# Side-chain swaps in a minibinder for a non-specific DNA-binding protein

The target is Non-specific DNA-binding protein: MKPQIGITENNLKNSVKLLSTVLADEMTLYVKTRKFHWNVSGESFMEIHKLFENHYKQLEVSIDEVAERINKLGGKTIGTMSEFSGLTNLKESPNMYPAQKEMLKELLDDHETVIVELRKDIDTSEKQNMDIGTADFLTALLAQHETIAWILRRYLS

The starting minibinder is: SSKLTPAEEAAARAEVKVMKKNSKAALKKANKNIEKYKGVSEKMYELYKKIRDVSERLIRAADGIFAGGLDVEFVQFSIDRKQEKIADLQREAQ

Predicted starting complex, target first:
Amino acid sequence: MKPQIGITENNLKNSVKLLSTVLADEMTLYVKTRKFHWNVSGESFMEIHKLFENHYKQLEVSIDEVAERINKLGGKTIGTMSEFSGLTNLKESPNMYPAQKEMLKELLDDHETVIVELRKDIDTSEKQNMDIGTADFLTALLAQHETIAWILRRYLS
Amino acid sequence: SSKLTPAEEAAARAEVKVMKKNSKAALKKANKNIEKYKGVSEKMYELYKKIRDVSERLIRAADGIFAGGLDVEFVQFSIDRKQEKIADLQREAQ
Repeated sequence: MKPQIGITENNLKNSVKLLSTVLADEMTLYVKTRKFHWNVSGESFMEIHKLFENHYKQLEVSIDEVAERINKLGGKTIGTMSEFSGLTNLKESPNMYPAQKEMLKELLDDHETVIVELRKDIDTSEKQNMDIGTADFLTALLAQHETIAWILRRYLS
Repeated sequence: SSKLTPAEEAAARAEVKVMKKNSKAALKKANKNIEKYKGVSEKMYELYKKIRDVSERLIRAADGIFAGGLDVEFVQFSIDRKQEKIADLQREAQ
């Protein structure tokens, strides 16, 4: 059933396309944070282990919220590894097991990539798609990623 | 359900092929400049590594269409955004 919510069908499609890439980035970052949580070792292991757990649990919530917003706009939510891998802006590194500092740096770079993309997505949602609801939703997500990036940056200072 | 006519899908796929070809050229140039600036300019070295990484992601996204797994409309949006990023980075490198 098509949404009758004051947004054109074409603009709803455009918001769904945009959100699908956001979902792919969130999911990829989640998997990467999980991998580092599993593999972290060395000095301050328990602290960093718990930090990464805190971060991927936040991402679990974000993933569900993005996925459900796609549905609220009348889209079908992507949900296969192939779809996520093909759309994400993030780089994966199979067979790589970096040390703690490199893990923190890689995650920081990924969160900053997502932050930059979210700023463009907010602008697109508001000014091109006429979808202020998605712009507001993404603004909250942006602030969440900014907090995570700040914490990671403090560990690298 | 699909919203694209056969003609619209063919046009989208043709555009993706062009962008993939352009990204392969950008990737080749980035790899050359990575070697050129390694140990010479950390700023330029890092910049060309970013161009390489985004170019590789664009090529991977384009390949997703041809493997038959990805929705052309979603991939085209992702590719357009990546091409914009490559152009911004190239301008910064000048």

Every structure and binding outcome here comes from computer prediction, and none has been measured.

## Arginine 60 to threonine

When the binder's arginine 60 is swapped to threonine, the modeled complex is stabilized, and this candidate becomes the current lead. On helix 2, Arg60 only grazes the target's Ser85, and Thr60 grazes Ser85 and Gly86. Nearby, binder Arg57 gains packing against target Thr88, while binder Ser78 loses a hydrogen bond. These small shifts don't clearly explain the gain.

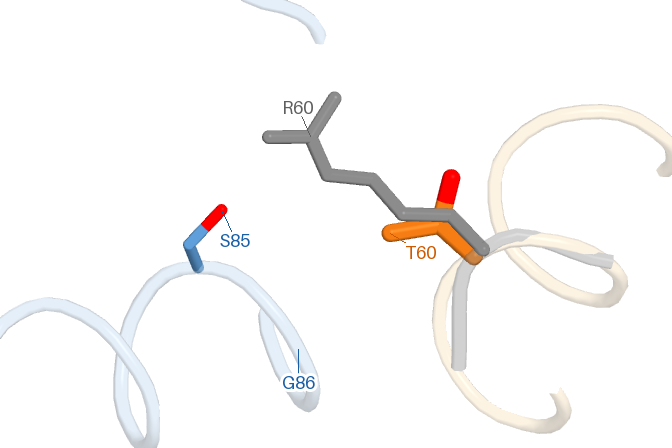
Arginine 60 to threonine beside target Ser85 and Gly86, with the old side chain gray, the new one orange and target residues blue. Each close-up shows one of several predicted models, with close polar atoms joined by dashes; the discussion ignores those that don't recur across predictions.

## Glutamate 73 to tyrosine

The predicted effect of glutamate 73 to tyrosine on binding is unfavorable. Glu73, on helix 3, rests against the target's Lys17, and the tyrosine reaches Lys13 as well. However, binder Phe74 loses contact with target Val16 and Lys17. A negative charge probably suits these lysines better than a bulky ring does.

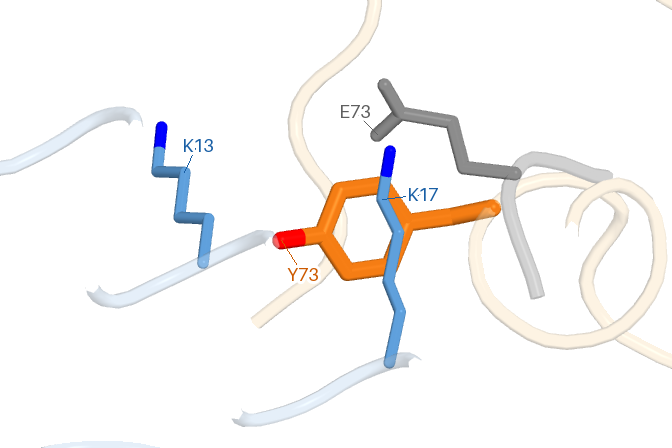
Glutamate 73 to tyrosine, with target Lys13 and Lys17.

## Phenylalanine 77 to glutamine, aspartate 80 to glutamate

This candidate pairs phenylalanine 77 to glutamine with aspartate 80 to glutamate, and it appears to impair modeled binding. In the current lead, Phe77 on helix 3 lies against the target's Lys17 and Leu18, while Asp80 has no lasting partner. After the swaps, the binder cannot be placed reliably. Lost hydrophobic packing is a plausible cause, though neither swap is tested alone.

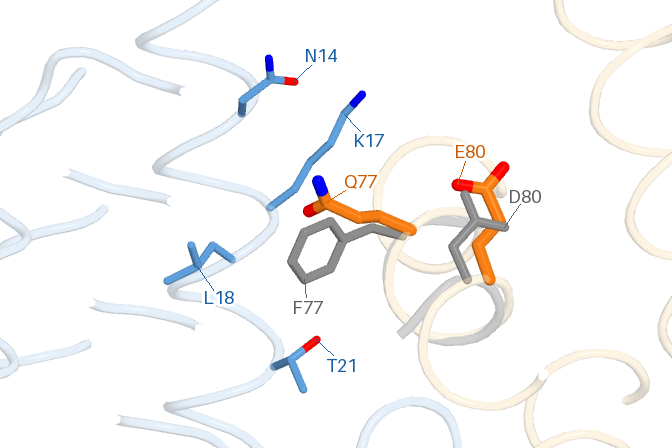
Phenylalanine 77 to glutamine and aspartate 80 to glutamate, with target Asn14, Lys17, Leu18 and Thr21.

## Aspartate 53 to glycine

Aspartate 53 to glycine is flagged for a predicted loss of affinity. Asp53 forms a salt bridge with the target's Lys91, and glycine puts nothing in its place. Its flexibility may also weaken helix 2.

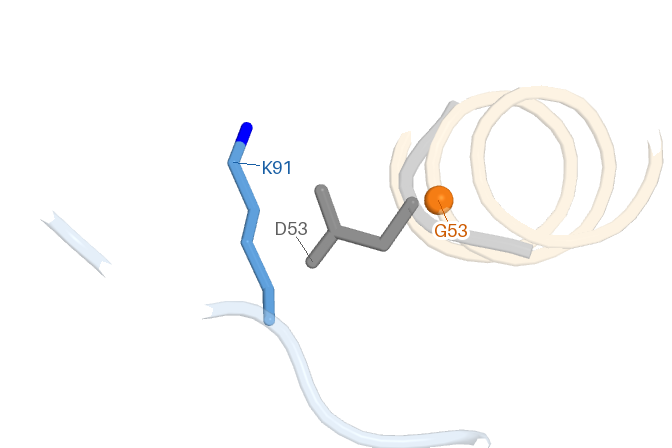
Aspartate 53 to glycine, with target Lys91.

## Serine 2 to asparagine

When serine 2 to asparagine is modeled, the complex is essentially unaffected, so the current lead stays. Either side chain on this binder loop merely brushes the target's Lys13.

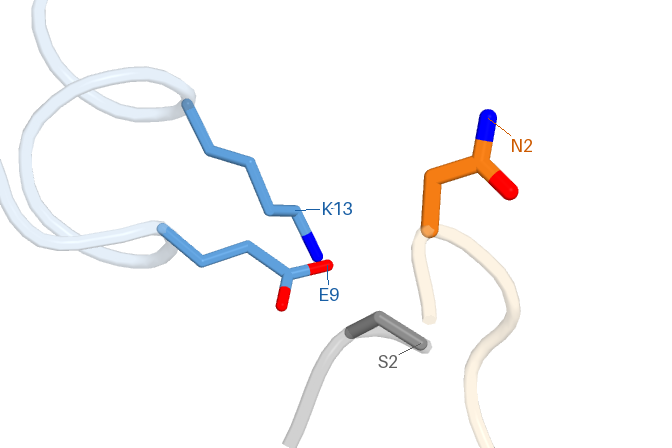
Serine 2 to asparagine, with target Glu9 and Lys13.

## Leucine 70 to histidine, phenylalanine 74 to threonine

Together, leucine 70 to histidine and phenylalanine 74 to threonine have a roughly neutral computed effect, and neither is kept. Loop residue Leu70 touches the target's Glu83 and Gly86, whereas histidine touches Glu83 and hydrogen-bonds to Ser82. On helix 3, Phe74 spans the target's Val16, Lys17, Ser20, Ile78 and Leu87, of which threonine retains only Leu87. The new bond may offset the lost packing, or the ring may matter less than its reach suggests.

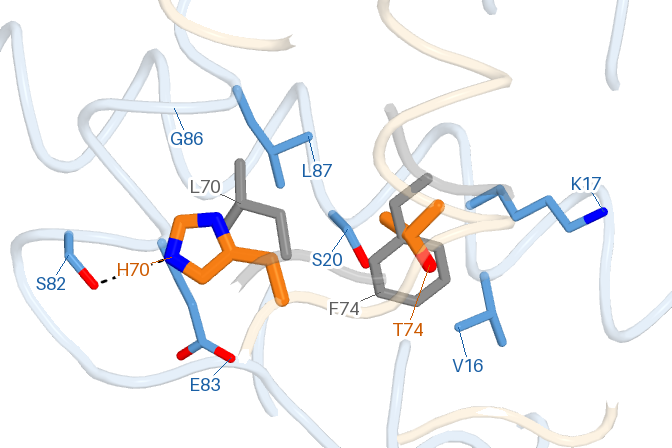
Leucine 70 to histidine and phenylalanine 74 to threonine, with target residues including Lys17, Ser82, Glu83 and Leu87.

## Serine 2 to glycine, lysine 85 to valine

Modeled here are serine 2 to glycine and lysine 85 to valine, which appear to weaken binding. Gly2 loses the loop's faint contact with target Lys13. On helix 3, Lys85 skims the target's Val116 and Lys120, and valine skims Glu117 and Lys120. Such marginal contacts leave the loss unexplained.

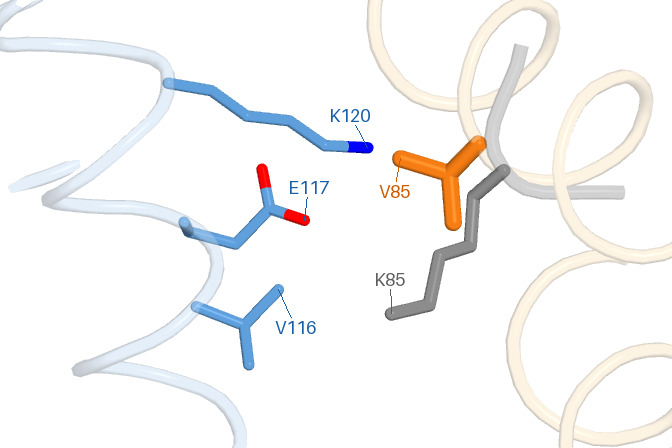
Lysine 85 to valine, with target Val116, Glu117 and Lys120.

## Alanine 61 to leucine, aspartate 88 to tyrosine

The prediction for alanine 61 to leucine with aspartate 88 to tyrosine points to lower affinity. Ala61 on helix 2 sits just within reach of target Gly86, as Asp88 on helix 3 does of target Lys120. With both enlarged, no dependable binding arrangement emerges. Either could be too bulky for its spot.

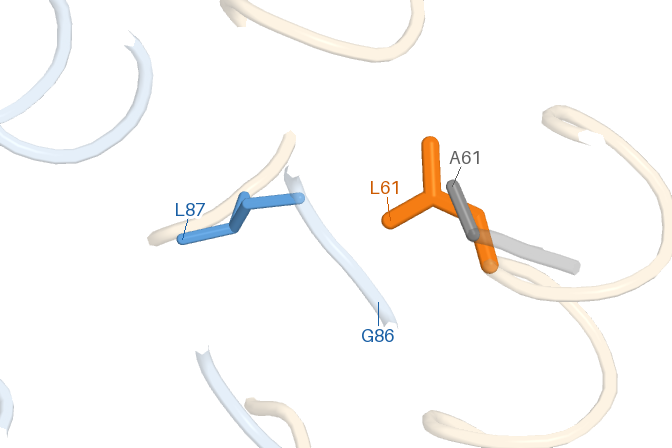
Alanine 61 to leucine, with target Gly86 and Leu87.

## Arginine 81 to tyrosine

When arginine 81 to tyrosine is modeled, the complex is severely destabilized. From helix 3, Arg81 forms salt bridges with the target's Glu117 and Asp121, leans on Lys120 and hydrogen-bonds to Thr124. With tyrosine, the binder's placement becomes uncertain, probably because a neutral ring cannot satisfy that acidic pair.

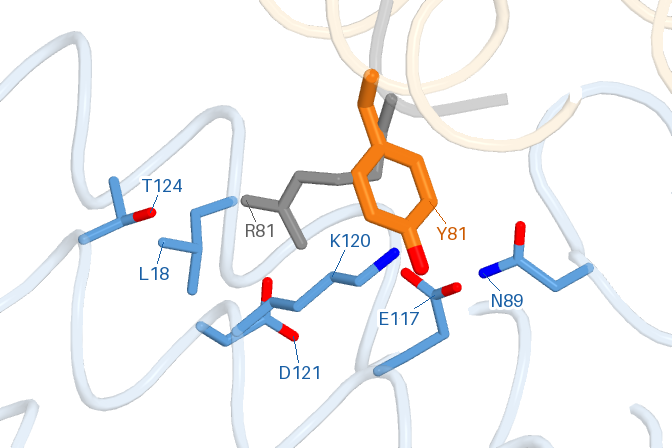
Arginine 81 to tyrosine, laid onto the current lead's pose, with target residues including Glu117, Lys120, Asp121 and Thr124.

## Lysine 3 to aspartate, arginine 57 to leucine

The predicted effect of lysine 3 to aspartate with arginine 57 to leucine is strongly favorable, and both join Thr60 in the current lead. Loop residue Lys3 has no stable partner, but Asp3 forms a salt bridge with target Lys13. On helix 2, Arg57 hydrogen-bonds to the target backbone at Ser85, Thr88 and Leu90, whereas leucine settles against Asn89 and Lys91.

Around target Lys91, binder Asp53 trades its salt bridge for packing, and the like charge of binder Arg52 is no longer close. Binder Ser78 also regains its hydrogen bond to the backbone of target Leu87. Better charge matching and packing may both contribute, but the credit cannot be divided between the swaps.

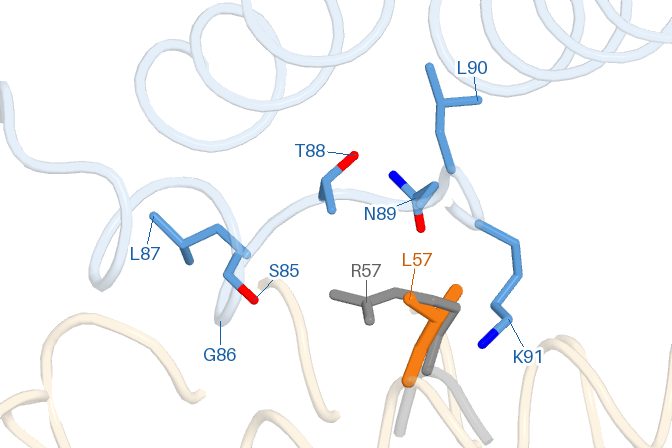
Arginine 57 to leucine, with the target stretch from Ser85 to Lys91.

## Phenylalanine 74 to leucine

This candidate models phenylalanine 74 to leucine, which appears to leave binding about the same and is not adopted. The ring contacts the target's Lys17, Ser20 and Ile78, while leucine contacts Lys17 and Leu87. An aromatic side chain seems optional here.

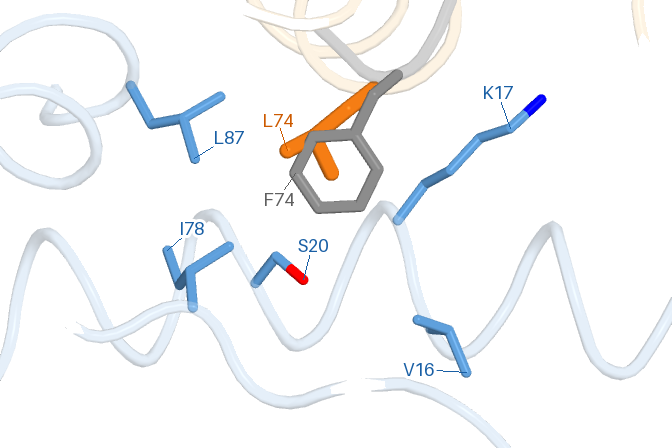
Phenylalanine 74 to leucine, with target Val16, Lys17, Ser20, Ile78 and Leu87.

## Phenylalanine 77 to tyrosine

Phenylalanine 77 to tyrosine registers little change in predicted affinity, and the current lead stands. The ring keeps target Leu18, lets go of Lys17 and gains a hydrogen bond to Asp121. Meanwhile, binder Arg81 loses its salt bridge to that same aspartate, so the changes may cancel.

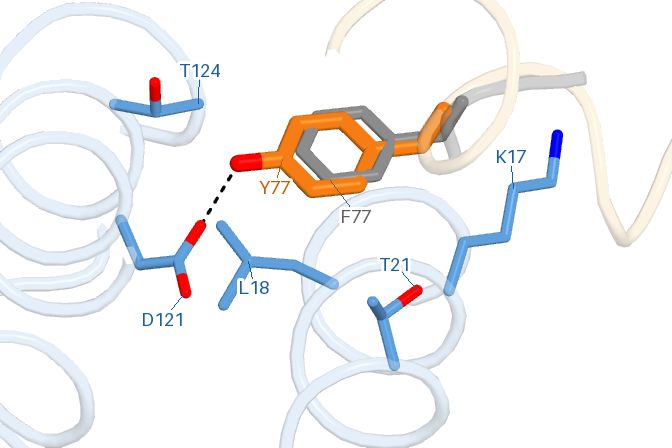
Phenylalanine 77 to tyrosine, with target residues including Lys17, Leu18 and Asp121.

## Glycine 69 to glutamate, phenylalanine 74 to leucine

When glycine 69 to glutamate and phenylalanine 74 to leucine are modeled together, the complex is stabilized, and both enter the current lead. Loop residue Gly69 hardly reaches target Glu83, but Glu69 rests against target Ser82 and hydrogen-bonds to it. Leu74 keeps only the ring's contact with target Lys17. Because the leucine alone is neutral in the same background, the glutamate probably supplies the gain.

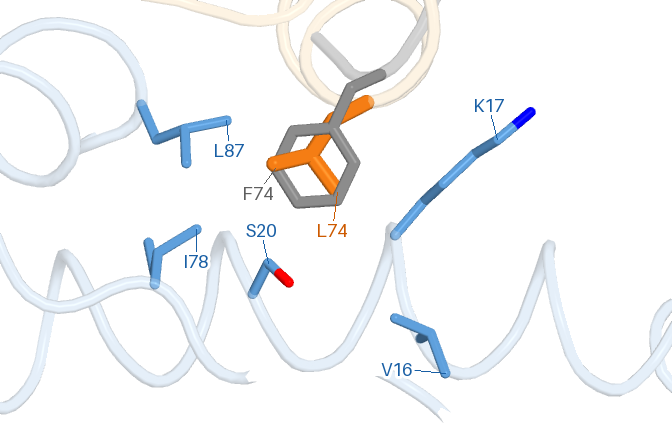
Phenylalanine 74 to leucine, shown among target Val16, Lys17, Ser20, Ile78 and Leu87.

## Isoleucine 86 to leucine

The computed effect of isoleucine 86 to leucine is negligible, and the swap is dropped. Neither side chain at this helix 3 position makes lasting contact with the target.

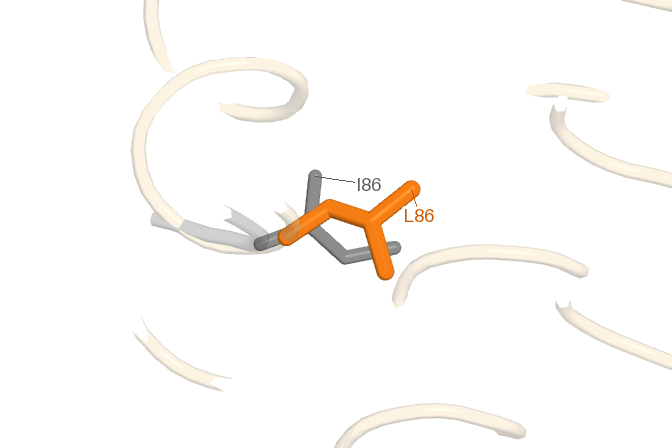
Isoleucine 86 to leucine, with no target residue near enough to draw.

## Leucine 70 to phenylalanine, arginine 81 to alanine

Here leucine 70 to phenylalanine accompanies arginine 81 to alanine, and predicted binding is badly impaired. Phe70 keeps the loop's contacts with target Glu83 and Gly86 and adds Ser82, although binder Glu69 loses its hydrogen bond there. Ala81 gives up the salt bridges to target Glu117 and Asp121. Given the tyrosine result at position 81, losing arginine is the likelier cause, but the loop swap may contribute.

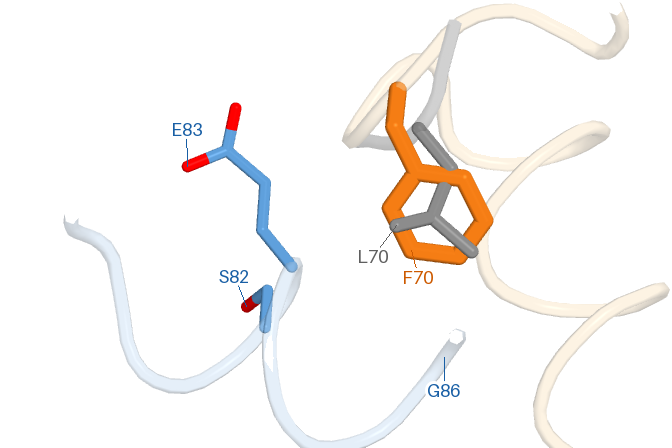
Leucine 70 to phenylalanine, with target Ser82, Glu83 and Gly86.

## Alanine 61 to glutamine

Alanine 61 to glutamine is flagged for a drop in computed affinity. Alanine only grazes the target's Gly86, while glutamine presses against it and hydrogen-bonds to its backbone. The added contacts don't explain the loss, though a long side chain may be costly to fit here.

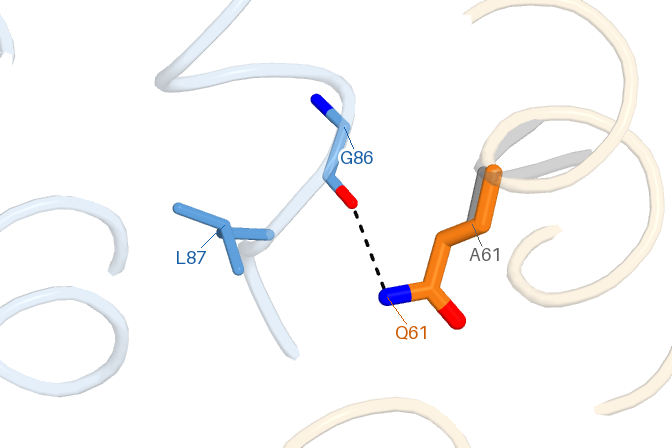
Alanine 61 to glutamine, with target Gly86 and Leu87.

## Leucine 57 to asparagine, lysine 82 to threonine

With leucine 57 to asparagine and lysine 82 to threonine, the modeled complex is greatly destabilized. Leu57's packing against target Asn89 and Lys91 fades to glancing contact. On helix 3, Lys82 hydrogen-bonds to the target backbone at Leu87 and Thr88, while the shorter threonine just brushes Asn89. Both swaps loosen contact with the same target loop, and either could be responsible.

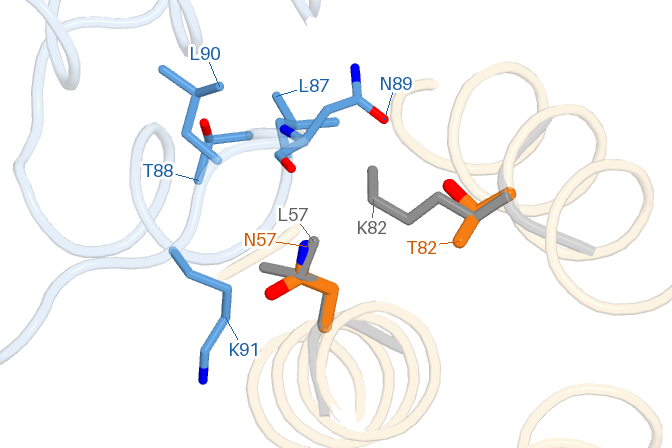
Leucine 57 to asparagine and lysine 82 to threonine, with target Leu87 through Lys91.

## The best design and what this target wants

The best candidate carries Asp3, Leu57, Thr60, Glu69 and Leu74, and is predicted to bind far better than the start, with a confidently modeled interface.

Its sequence is: SSDLTPAEEAAARAEVKVMKKNSKAALKKANKNIEKYKGVSEKMYELYKKIRDVSELLITAADGIFAGELDVELVQFSIDRKQEKIADLQREAQ

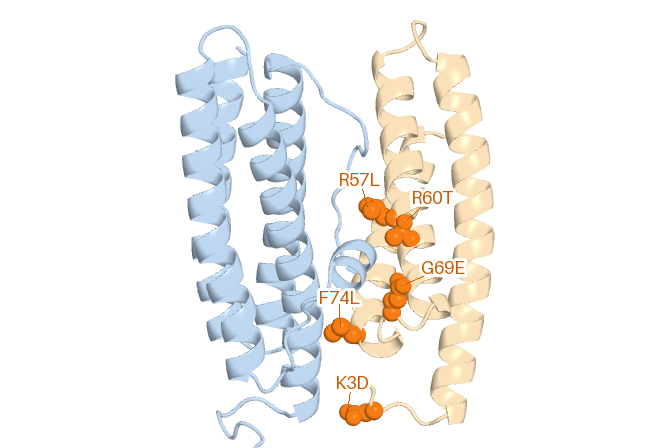
The final complex, with the target pale blue, the binder pale orange and side chains that differ from the start as orange spheres.

The predictions most clearly favor arginine at binder position 81, facing the target's Glu117 and Asp121. Nearby, they favor an aromatic ring at 77 against target Leu18, with phenylalanine and tyrosine about equal.

Along the target's Leu87 to Lys91, the favored binder offers leucine at 57 for packing, Ser78 and Lys82 for hydrogen bonds to the backbone, and aspartate over glycine at 53. Threonine is preferred to arginine at 60. Acidic side chains on the binder's loops also seem welcome, with Glu69 meeting target Ser82 and, less certainly, Asp3 meeting target Lys13. Position 74 accepts either leucine or phenylalanine.

The predictions argue against replacing binder Arg81, putting tyrosine at 73, or shortening 57 and 82 together. They also suggest keeping 61 small, since even a new hydrogen bond there comes with weaker modeled binding.